# Tuning a minibinder against a Cro/C1-type helix-turn-helix protein

The target is a Eubacteriales protein containing a Cro/C1-type helix-turn-helix domain, a fold known for binding DNA.

Target sequence: MKAYEVIKKYIDDNGIKYSHVADSIGMPRELLRRSLEGTRALKADEFIKICTVLSLDLDKFDQEQEKASA

Starting 82-residue minibinder: NPILFPIVIEFLKDLMKMDVPKDREQFEADIKAIAKILKNLSLKELNKLSDFVDKERSKMSSETYNGMKKIINEEIKEKESQ

Structure prediction before any mutation:
């Protein structure tokens, strides 16, 4: 799964507007839109800024598959 | 980490394409961002990243190589001390 796909899914699942995310991290809306479409490479810096604004915990990327075995 | 490990690989490949002298500020920002992601990888995955970077040595500048190796080696050392 690519970085933009993870971000897109989280934004969609939480009902957040892409323009709100772009404005929140100081990124041009068109560039974020292209990244979430997969036509522009999402930068590592941008990925972390988005996670921070959305309070997305990187540990949660691992937890969905083994929740029951704990 | 089946999600974060491929993401780190993609970000490292993107760094290889950077012209660091002209994009130094962005390069350093991306290096710091990747370092944060590395904290969520296992020692086994970090060793795989180290091998990947070494294998791709010819595709990157010395500055890019040193930057990548620094953050990977620092995190390996951190996990080995636990």
């Amino acid at each position: 799964m690519k970085a933009y796909e993870v971000i897109k899914k989280y934004i969609d699942d939480n009902g957040i507007k892409y323009s709100h995310v772009a404005d929140s991290i100081g990124m041009p809306r068109e560039l974020l839109r292209r990244s979430l479409e997969g036509t522009r490479a999402l930068k590592a810096d941008e990925f972390i800024k988005i996670c921070t604004v959305l309070s997305l915990d990187l540990d949660k990327f691992d937890q969905e598959q083994e929740k029951a075995s704990a | 980490n089946p999600i974060l490990f491929p993401i780190v690989i993609e970000f490292l490949k993107d760094l290889m394409k950077m012209d660091v002298p002209k994009d130094r500020e962005q390069f350093e920002a991306d290096i710091k961002a990747i370092a944060k992601i590395l904290k969520n990888l296992s020692l086994k995955e970090l060793n795989k990243l180290s091998d990947f970077v070494d294998k791709e040595r010819s595709k990157m500048s010395s500055e890019t190589y040193n930057g990548m190796k620094k953050i990977i080696n620092e995190e390996i050392k951190e996990k080995e001390s636990q």

The site combines the target's hydrophobic Ala3, Ala44, Phe47, Ile48, Leu58 and Phe61 with charged residues, including Lys43, Asp45 and Asp62. The binder meets it mainly through helices 1 and 2. Every structure and outcome here is computed, and none is measured.

Mutations always refer to the binder. Each variant is built on the best design so far, the incumbent, and compared with it.

## 1. Ile7Leu and Phe11Leu

Problem: In helix 1, Ile7 touches the target's Lys2, Ala3 and Phe47, while Phe11 touches Ala3, Lys43, Ala44 and Phe47. What do leucines do here?

Solution: Predicted affinity decreases. Leu7 loses Lys2, and Leu11 reaches only Ala44. Leucine probably covers less of this patch than the aromatic ring does.

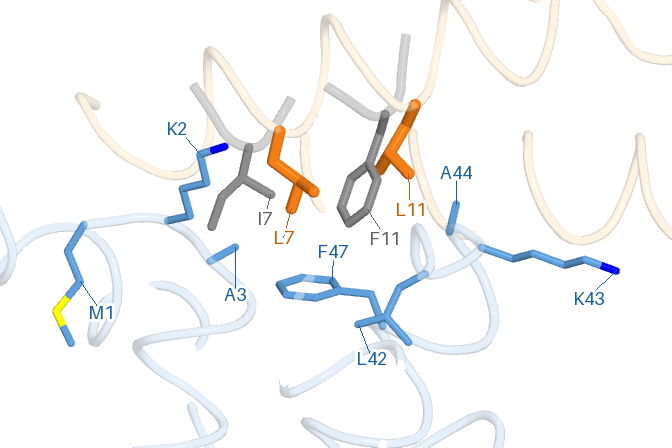
Ile7Leu and Phe11Leu near the target's Ala3, Ala44 and Phe47, with old side chains gray, new ones orange and target residues blue. Each close-up shows one of several predicted models, with close polar atoms joined by dashes; the text follows the consensus of the predictions, so the two can differ.

## 2. Phe11Tyr and Ala33Gly

Problem: Phe11 and helix 2's Ala33 both contact the target's Ala44, and Ala33 also meets Asp45 and Ile48. What if one gains a hydroxyl and the other loses its methyl?

Solution: Predicted binding is far weaker, with no reliable pose. The hydroxyl may be awkward to bury, or glycine may loosen the helix.

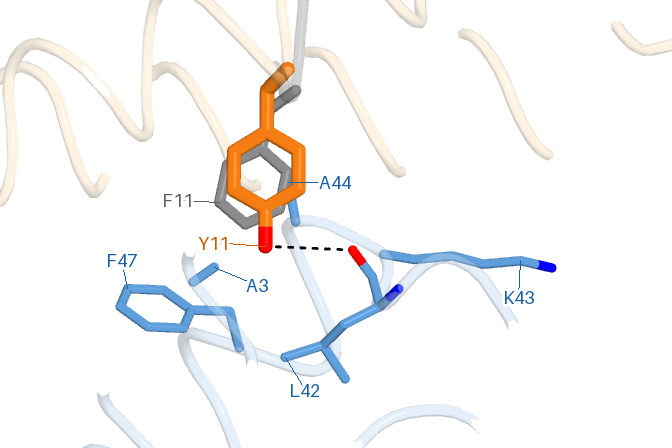
Phe11Tyr beside the target's Ala3, Lys43, Ala44 and Phe47.

## 3. Pro6Val and Lys36Asp

Problem: Pro6 in helix 1 grazes the target's Met1, and Lys36 in helix 2 lies against Ile48. How do valine and aspartate fare?

Solution: The calculation strongly disfavors the pair and leaves the docking uncertain. One possibility is that aspartate's short, acidic side chain suits neither greasy Ile48 nor a site already bearing negative charge.

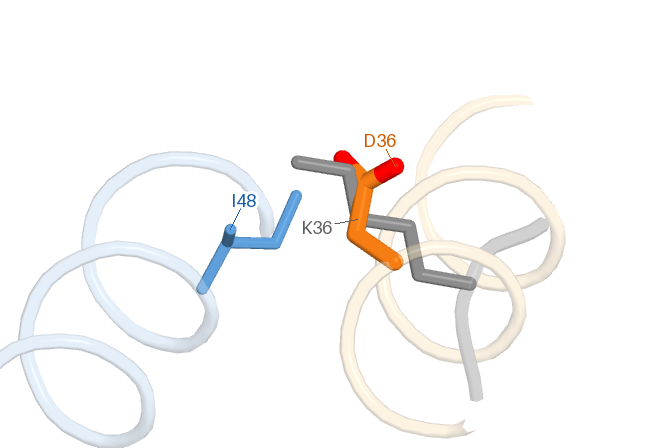
Lys36Asp next to the target's Ile48.

## 4. Ile37Ala and Asn40Ser

Problem: Along helix 2, Ile37 rests on the target's Phe47 and Ile48, and Asn40 on Leu58. What happens when both shrink?

Solution: Predicted affinity decreases sharply, and no convincing complex emerges. Trimming isoleucine plausibly leaves a hydrophobic gap, though serine may contribute.

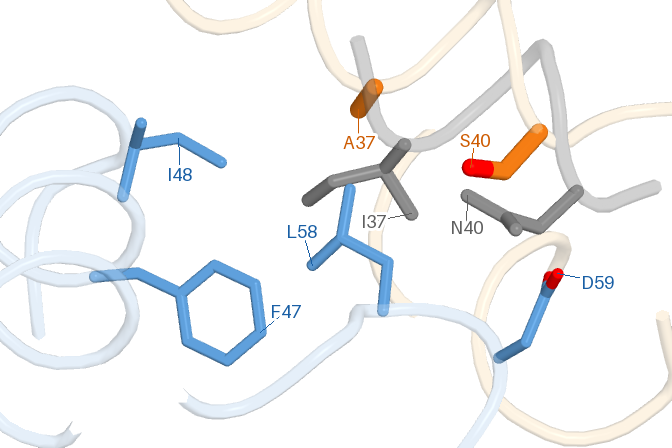
Ile37Ala and Asn40Ser with the target's Phe47, Ile48 and Leu58.

## 5. Gln26Tyr and Ala33Met

Problem: Gln26 in helix 2 touches the target's Lys43, and Ala33 sits against Ala44, Asp45 and Ile48. What does extra bulk do?

Solution: It is expected to reduce affinity greatly. The binder's placement is doubtful, but methionine may be too long for the space alanine occupies.

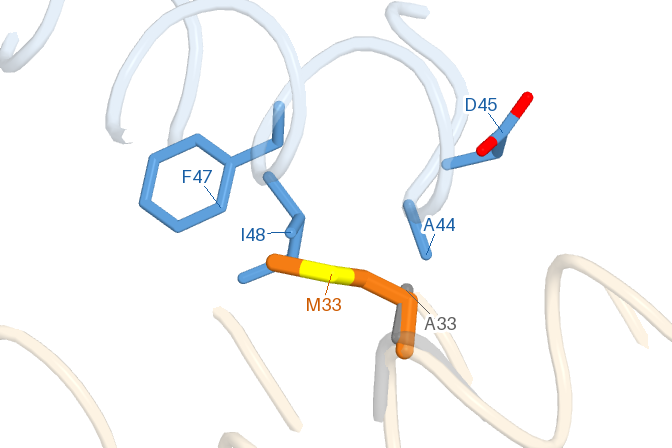
Ala33Met overlaid on the earlier design's pose, near the target's Ala44, Asp45 and Ile48.

## 6. Ala33Pro and Ile34Met

Problem: Ala33 and its neighbor Ile34 share the target's Ala44. How does this stretch respond to proline and methionine?

Solution: Predicted binding is much weaker. Pro33 loses Ile48, Met34 has no stable contact, and the binder's Gln26, Ala29 and Asp30 all lose packing. Proline lacks a backbone NH, so it may distort helix 2.

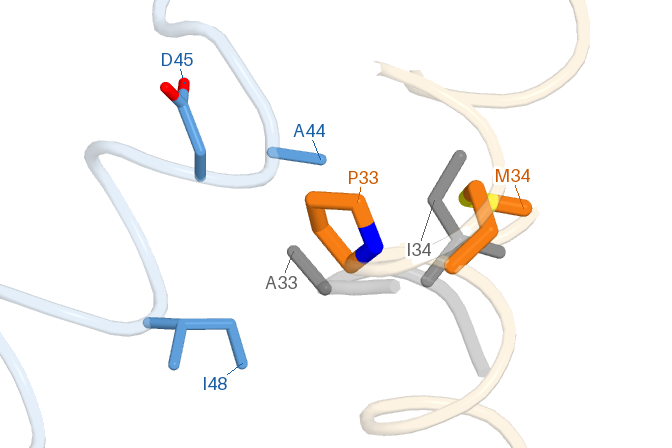
Ala33Pro and Ile34Met facing the target's Ala44, Asp45 and Ile48.

## 7. Asn40His and Met68Lys

Problem: Asn40 touches the target's Leu58, while Met68 in helix 4 has no lasting target contact. What follows from histidine and lysine?

Solution: The pair is predicted to weaken binding severely, leaving no trustworthy pose. Contacts do not explain this; a charge at position 68 might disturb the binder's own fold.

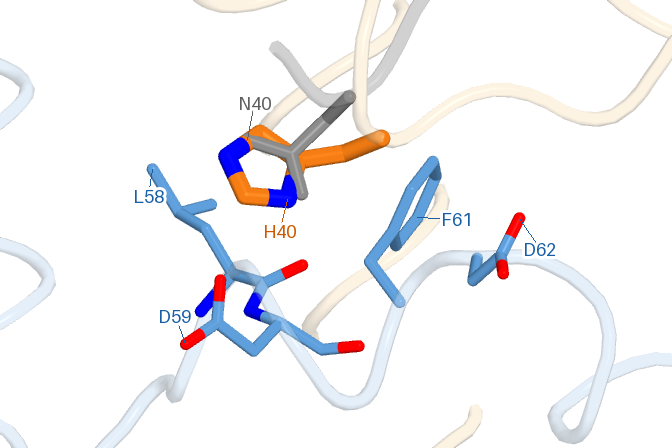
Asn40His near the target's Leu58, Asp59, Phe61 and Asp62.

## 8. Leu4Met and Gln26Tyr

Problem: Leu4 in helix 1 bridges the target's Leu58 and Phe61, and Gln26 meets Lys43. How do methionine and tyrosine compare?

Solution: The calculation disfavors them. Met4 retains only Leu58, and Tyr26 finds no steady partner, so either loss could matter. Tyr26 also appears in the more damaging variant 5, which casts suspicion on Met33 there.

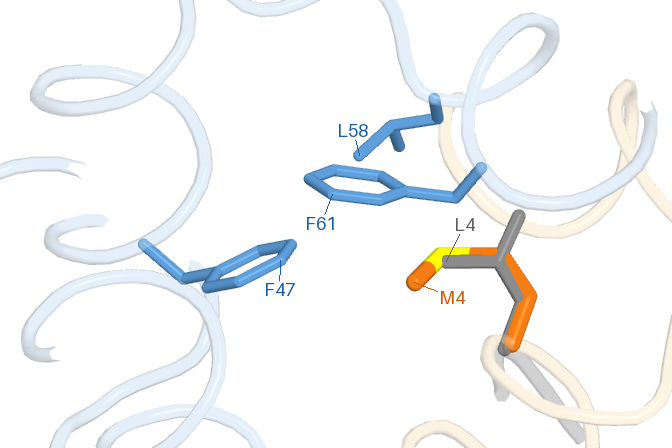
Leu4Met beside the target's Phe47, Leu58 and Phe61.

## 9. Asn1Ser and Asn47Tyr

Problem: The binder's terminal Asn1 leans on the target's Asp62, while its Asn47, in helix 3, makes no persistent contact. What do serine and tyrosine bring?

Solution: Predicted affinity increases, and this variant becomes the incumbent. Ser1 hydrogen-bonds to Asp62, a natural partner for a hydroxyl. The binder's Pro2 picks up the target's Gln65, and Ile3 gains Met1 and Ala3. A better-seated terminus is a plausible cause, although Tyr47, still without a contact, could help indirectly.

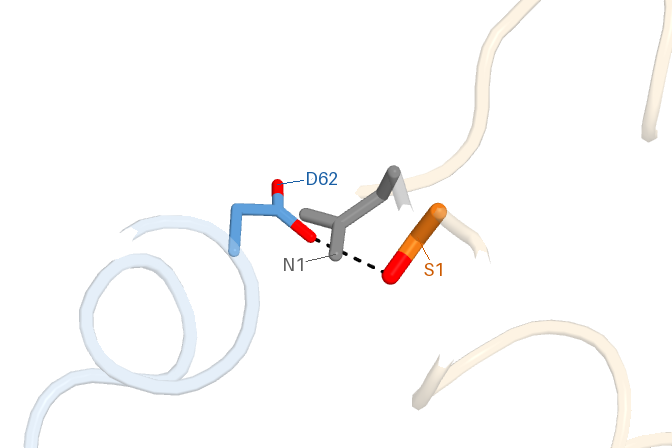
Asn1Ser next to the target's Asp62.

## 10. Ile3Trp and Ala33Trp

Problem: Ile3 in helix 1 now touches the target's Met1, Ala3, Phe61 and Gln65, and Ala33 still meets Ala44, Asp45 and Ile48. What do two tryptophans do?

Solution: They are expected to reduce affinity drastically, and no dependable pose results. Either large ring could hold the proteins apart.

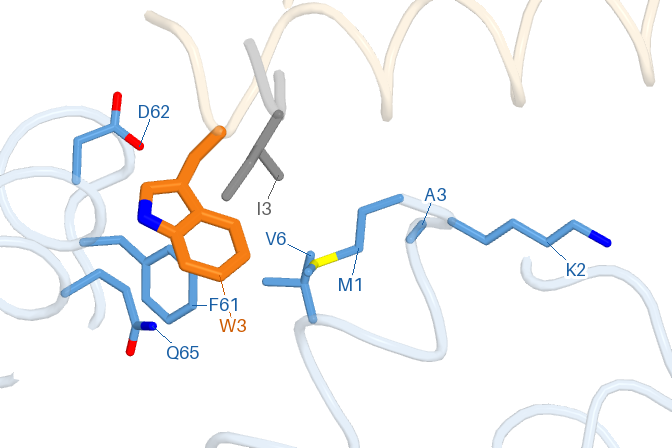
Ile3Trp among the target's Met1, Ala3, Phe61 and Gln65.

## 11. Phe11Thr and Asp14Trp

Problem: Phe11 covers the target's Lys43, Ala44 and Phe47, while Asp14 only brushes Leu42. What if the aromatic ring moves a turn along helix 1?

Solution: Predicted binding is weaker. Thr11 touches Ala44 and hydrogen-bonds to its backbone, and Trp14 reaches Lys43. These gains apparently cannot repay the lost contact with Phe47 and the loss of the binder's Asp30 hydrogen bond to Asp45's backbone.

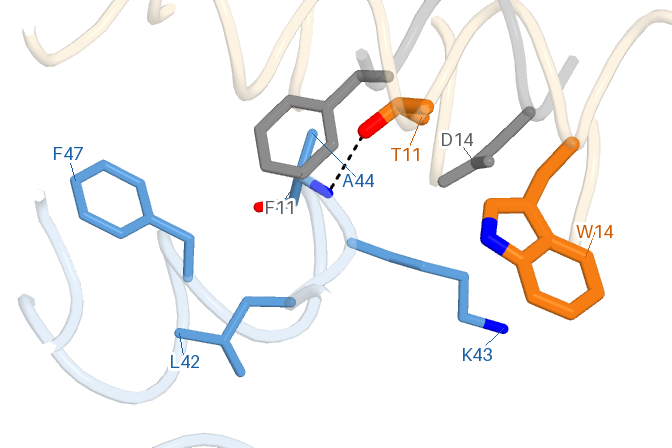
Phe11Thr and Asp14Trp near the target's Leu42, Lys43, Ala44 and Phe47.

## 12. Asp30Gly and Asn40His

Problem: Asp30 in helix 2 touches the target's Ala44 and hydrogen-bonds to Asp45's backbone, despite their like charges. Asn40 touches Leu58 and now hydrogen-bonds to Asp59. How do glycine and histidine perform?

Solution: The pair is predicted to weaken binding. His40 keeps asparagine's contacts, but Gly30 hardly reaches Ala44, and its neighbors lose packing. Aspartate's anchoring seems worth the repulsion.

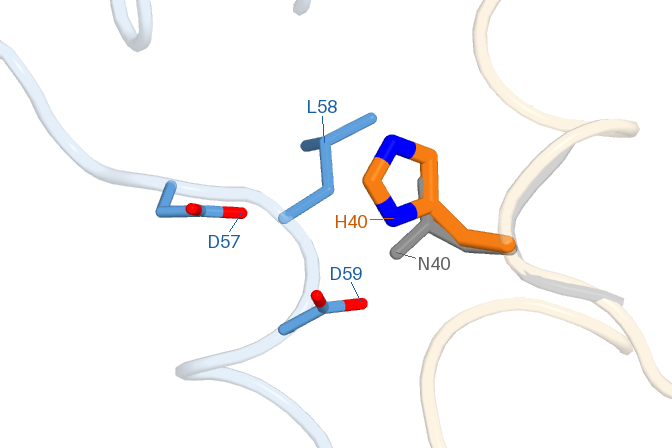
Asn40His with the target's Asp57, Leu58 and Asp59.

## 13. Ala33Leu and Ile37Val

Problem: Ala33 and Ile37 share the target's Ile48, with Ile37 also on Phe47. What if the first grows as the second shrinks?

Solution: Predicted affinity decreases steeply, with no credible docking. Leucine may crowd the target's helix, while valine may fall short of it.

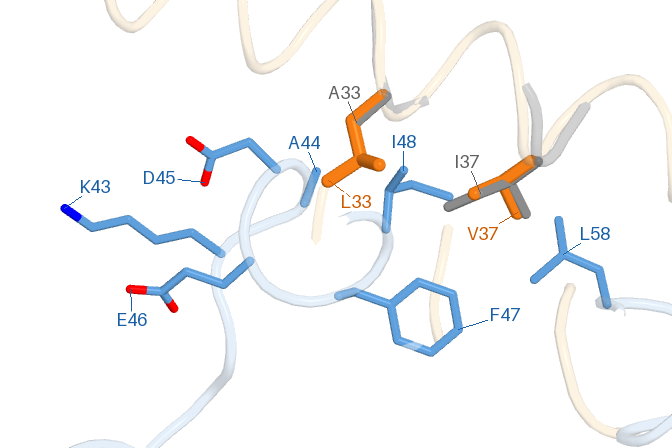
Ala33Leu and Ile37Val overlaid on the earlier design's pose, near the target's Ala44, Asp45, Phe47 and Ile48.

## 14. Glu10His and Asp14Asn

Problem: In helix 1, Glu10 has no steady target contact and Asp14 skims Leu42. What comes of removing both negative charges?

Solution: The calculation disfavors this variant. His10 stays unengaged, Asn14 just grazes Ala41 and Leu42, and the binder's Pro2 and Ile3 lose their recent gains. The acids may help through attraction to the target's Lys2 and Lys43.

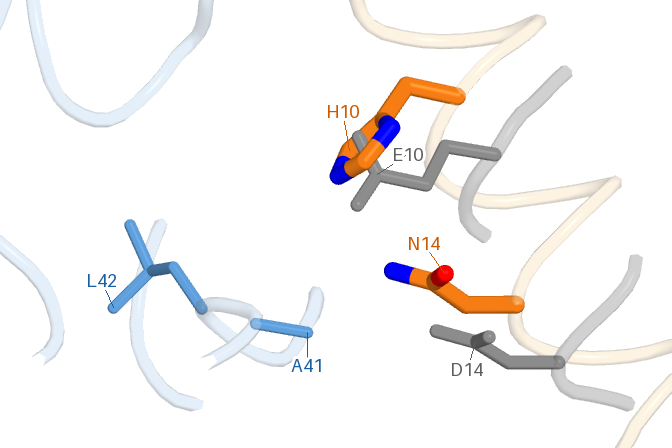
Glu10His and Asp14Asn, with the target's Ala41 and Leu42.

## 15. Leu4Gln and Lys36Ala

Problem: Leu4 now touches the target's Phe61, and Lys36 touches Ile48. How do glutamine and alanine do?

Solution: Predicted binding is essentially unchanged, so the incumbent stays. Gln4 meets Leu58 and hydrogen-bonds to Asp59, while Ala36 makes no stable contact. Either both positions have some latitude, or a gain offsets a loss.

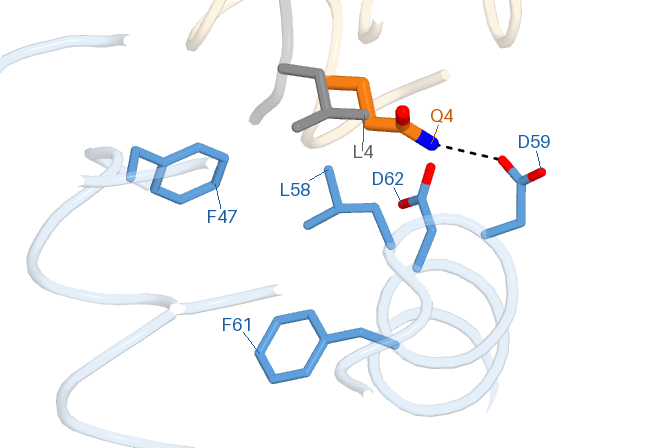
Leu4Gln near the target's Leu58, Asp59 and Phe61.

## 16. Pro6Ala and Asn40His

Problem: Pro6 now has no lasting target contact, and Asn40 engages Leu58 and Asp59. What do alanine and histidine do together?

Solution: They are predicted to strengthen binding, and both join the incumbent. Ala6 grazes Met1, His40 preserves asparagine's contacts, and the binder's Phe11 and Gln26 regain the target's Ala3 and Lys43. Alanine may steady helix 1, but neither mutation is tested alone. The result suggests that histidine's partners caused the losses in variants 7 and 12.

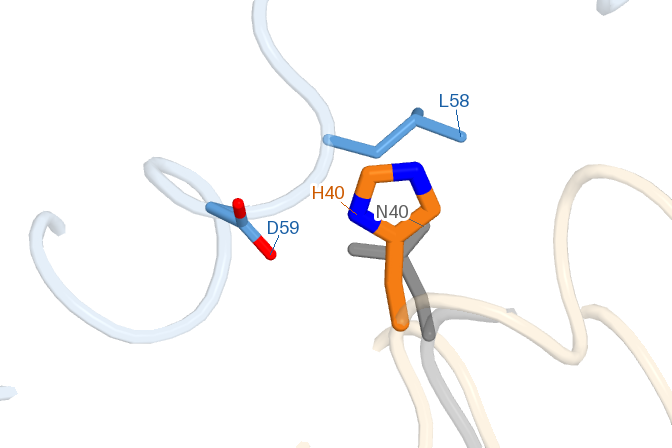
Asn40His beside the target's Leu58 and Asp59.

## 17. Thr64Val and Glu78Arg

Problem: Thr64 and Glu78 lie in helix 4, without steady target contacts. What effect do valine and arginine have?

Solution: Predicted affinity stays about level, and the incumbent stands. Neither new residue engages the target, which probably explains the indifference.

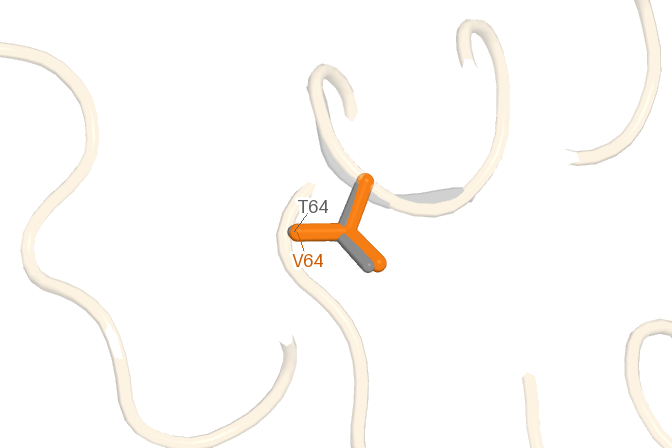
Thr64Val, with no target residue close enough to draw.

## What this target wants

The best design is variant 16, carrying Asn1Ser, Pro6Ala, Asn40His and Asn47Tyr. Its interface is modelled confidently, and its predicted binding is far stronger than the starting design's.

Final sequence: SPILFAIVIEFLKDLMKMDVPKDREQFEADIKAIAKILKHLSLKELYKLSDFVDKERSKMSSETYNGMKKIINEEIKEKESQ

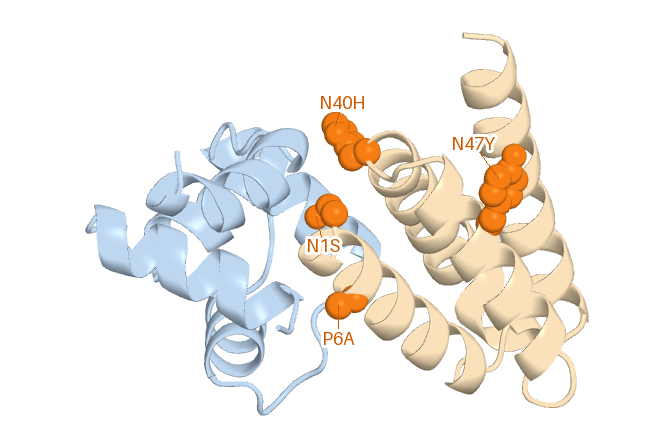
The final complex, with the target pale blue, the binder pale orange and side chains that differ from the start as orange spheres.

Because mutations come in pairs, lessons about single positions are inferences. The predictions favor a hydrophobic center: the binder's Ile7, aromatic Phe11 and full-sized Ile37 around the target's Phe47, with Ile3 against Phe61. They favor alanine at binder position 33, tucked against Ala44, Asp45 and Ile48; every variant replacing it fares far worse.

Around that center, they favor hydrogen-bonding side chains: the binder's Ser1 to the target's Asp62, His40 to Asp59, and Asp30 to the backbone of Ala44 and Asp45. In the final model, the binder's Glu10 also bonds to Ala3's backbone, and Gln26 to Asp45. Binder positions 4 and 36 appear more forgiving, accepting glutamine and alanine together.

The predictions argue against bulk at position 33, proline or glycine on helix 2's binding face, smaller residues at 11 or 37, and stripping the acids from 10 and 14. They also suggest caution with aspartate at 36 and lysine at 68.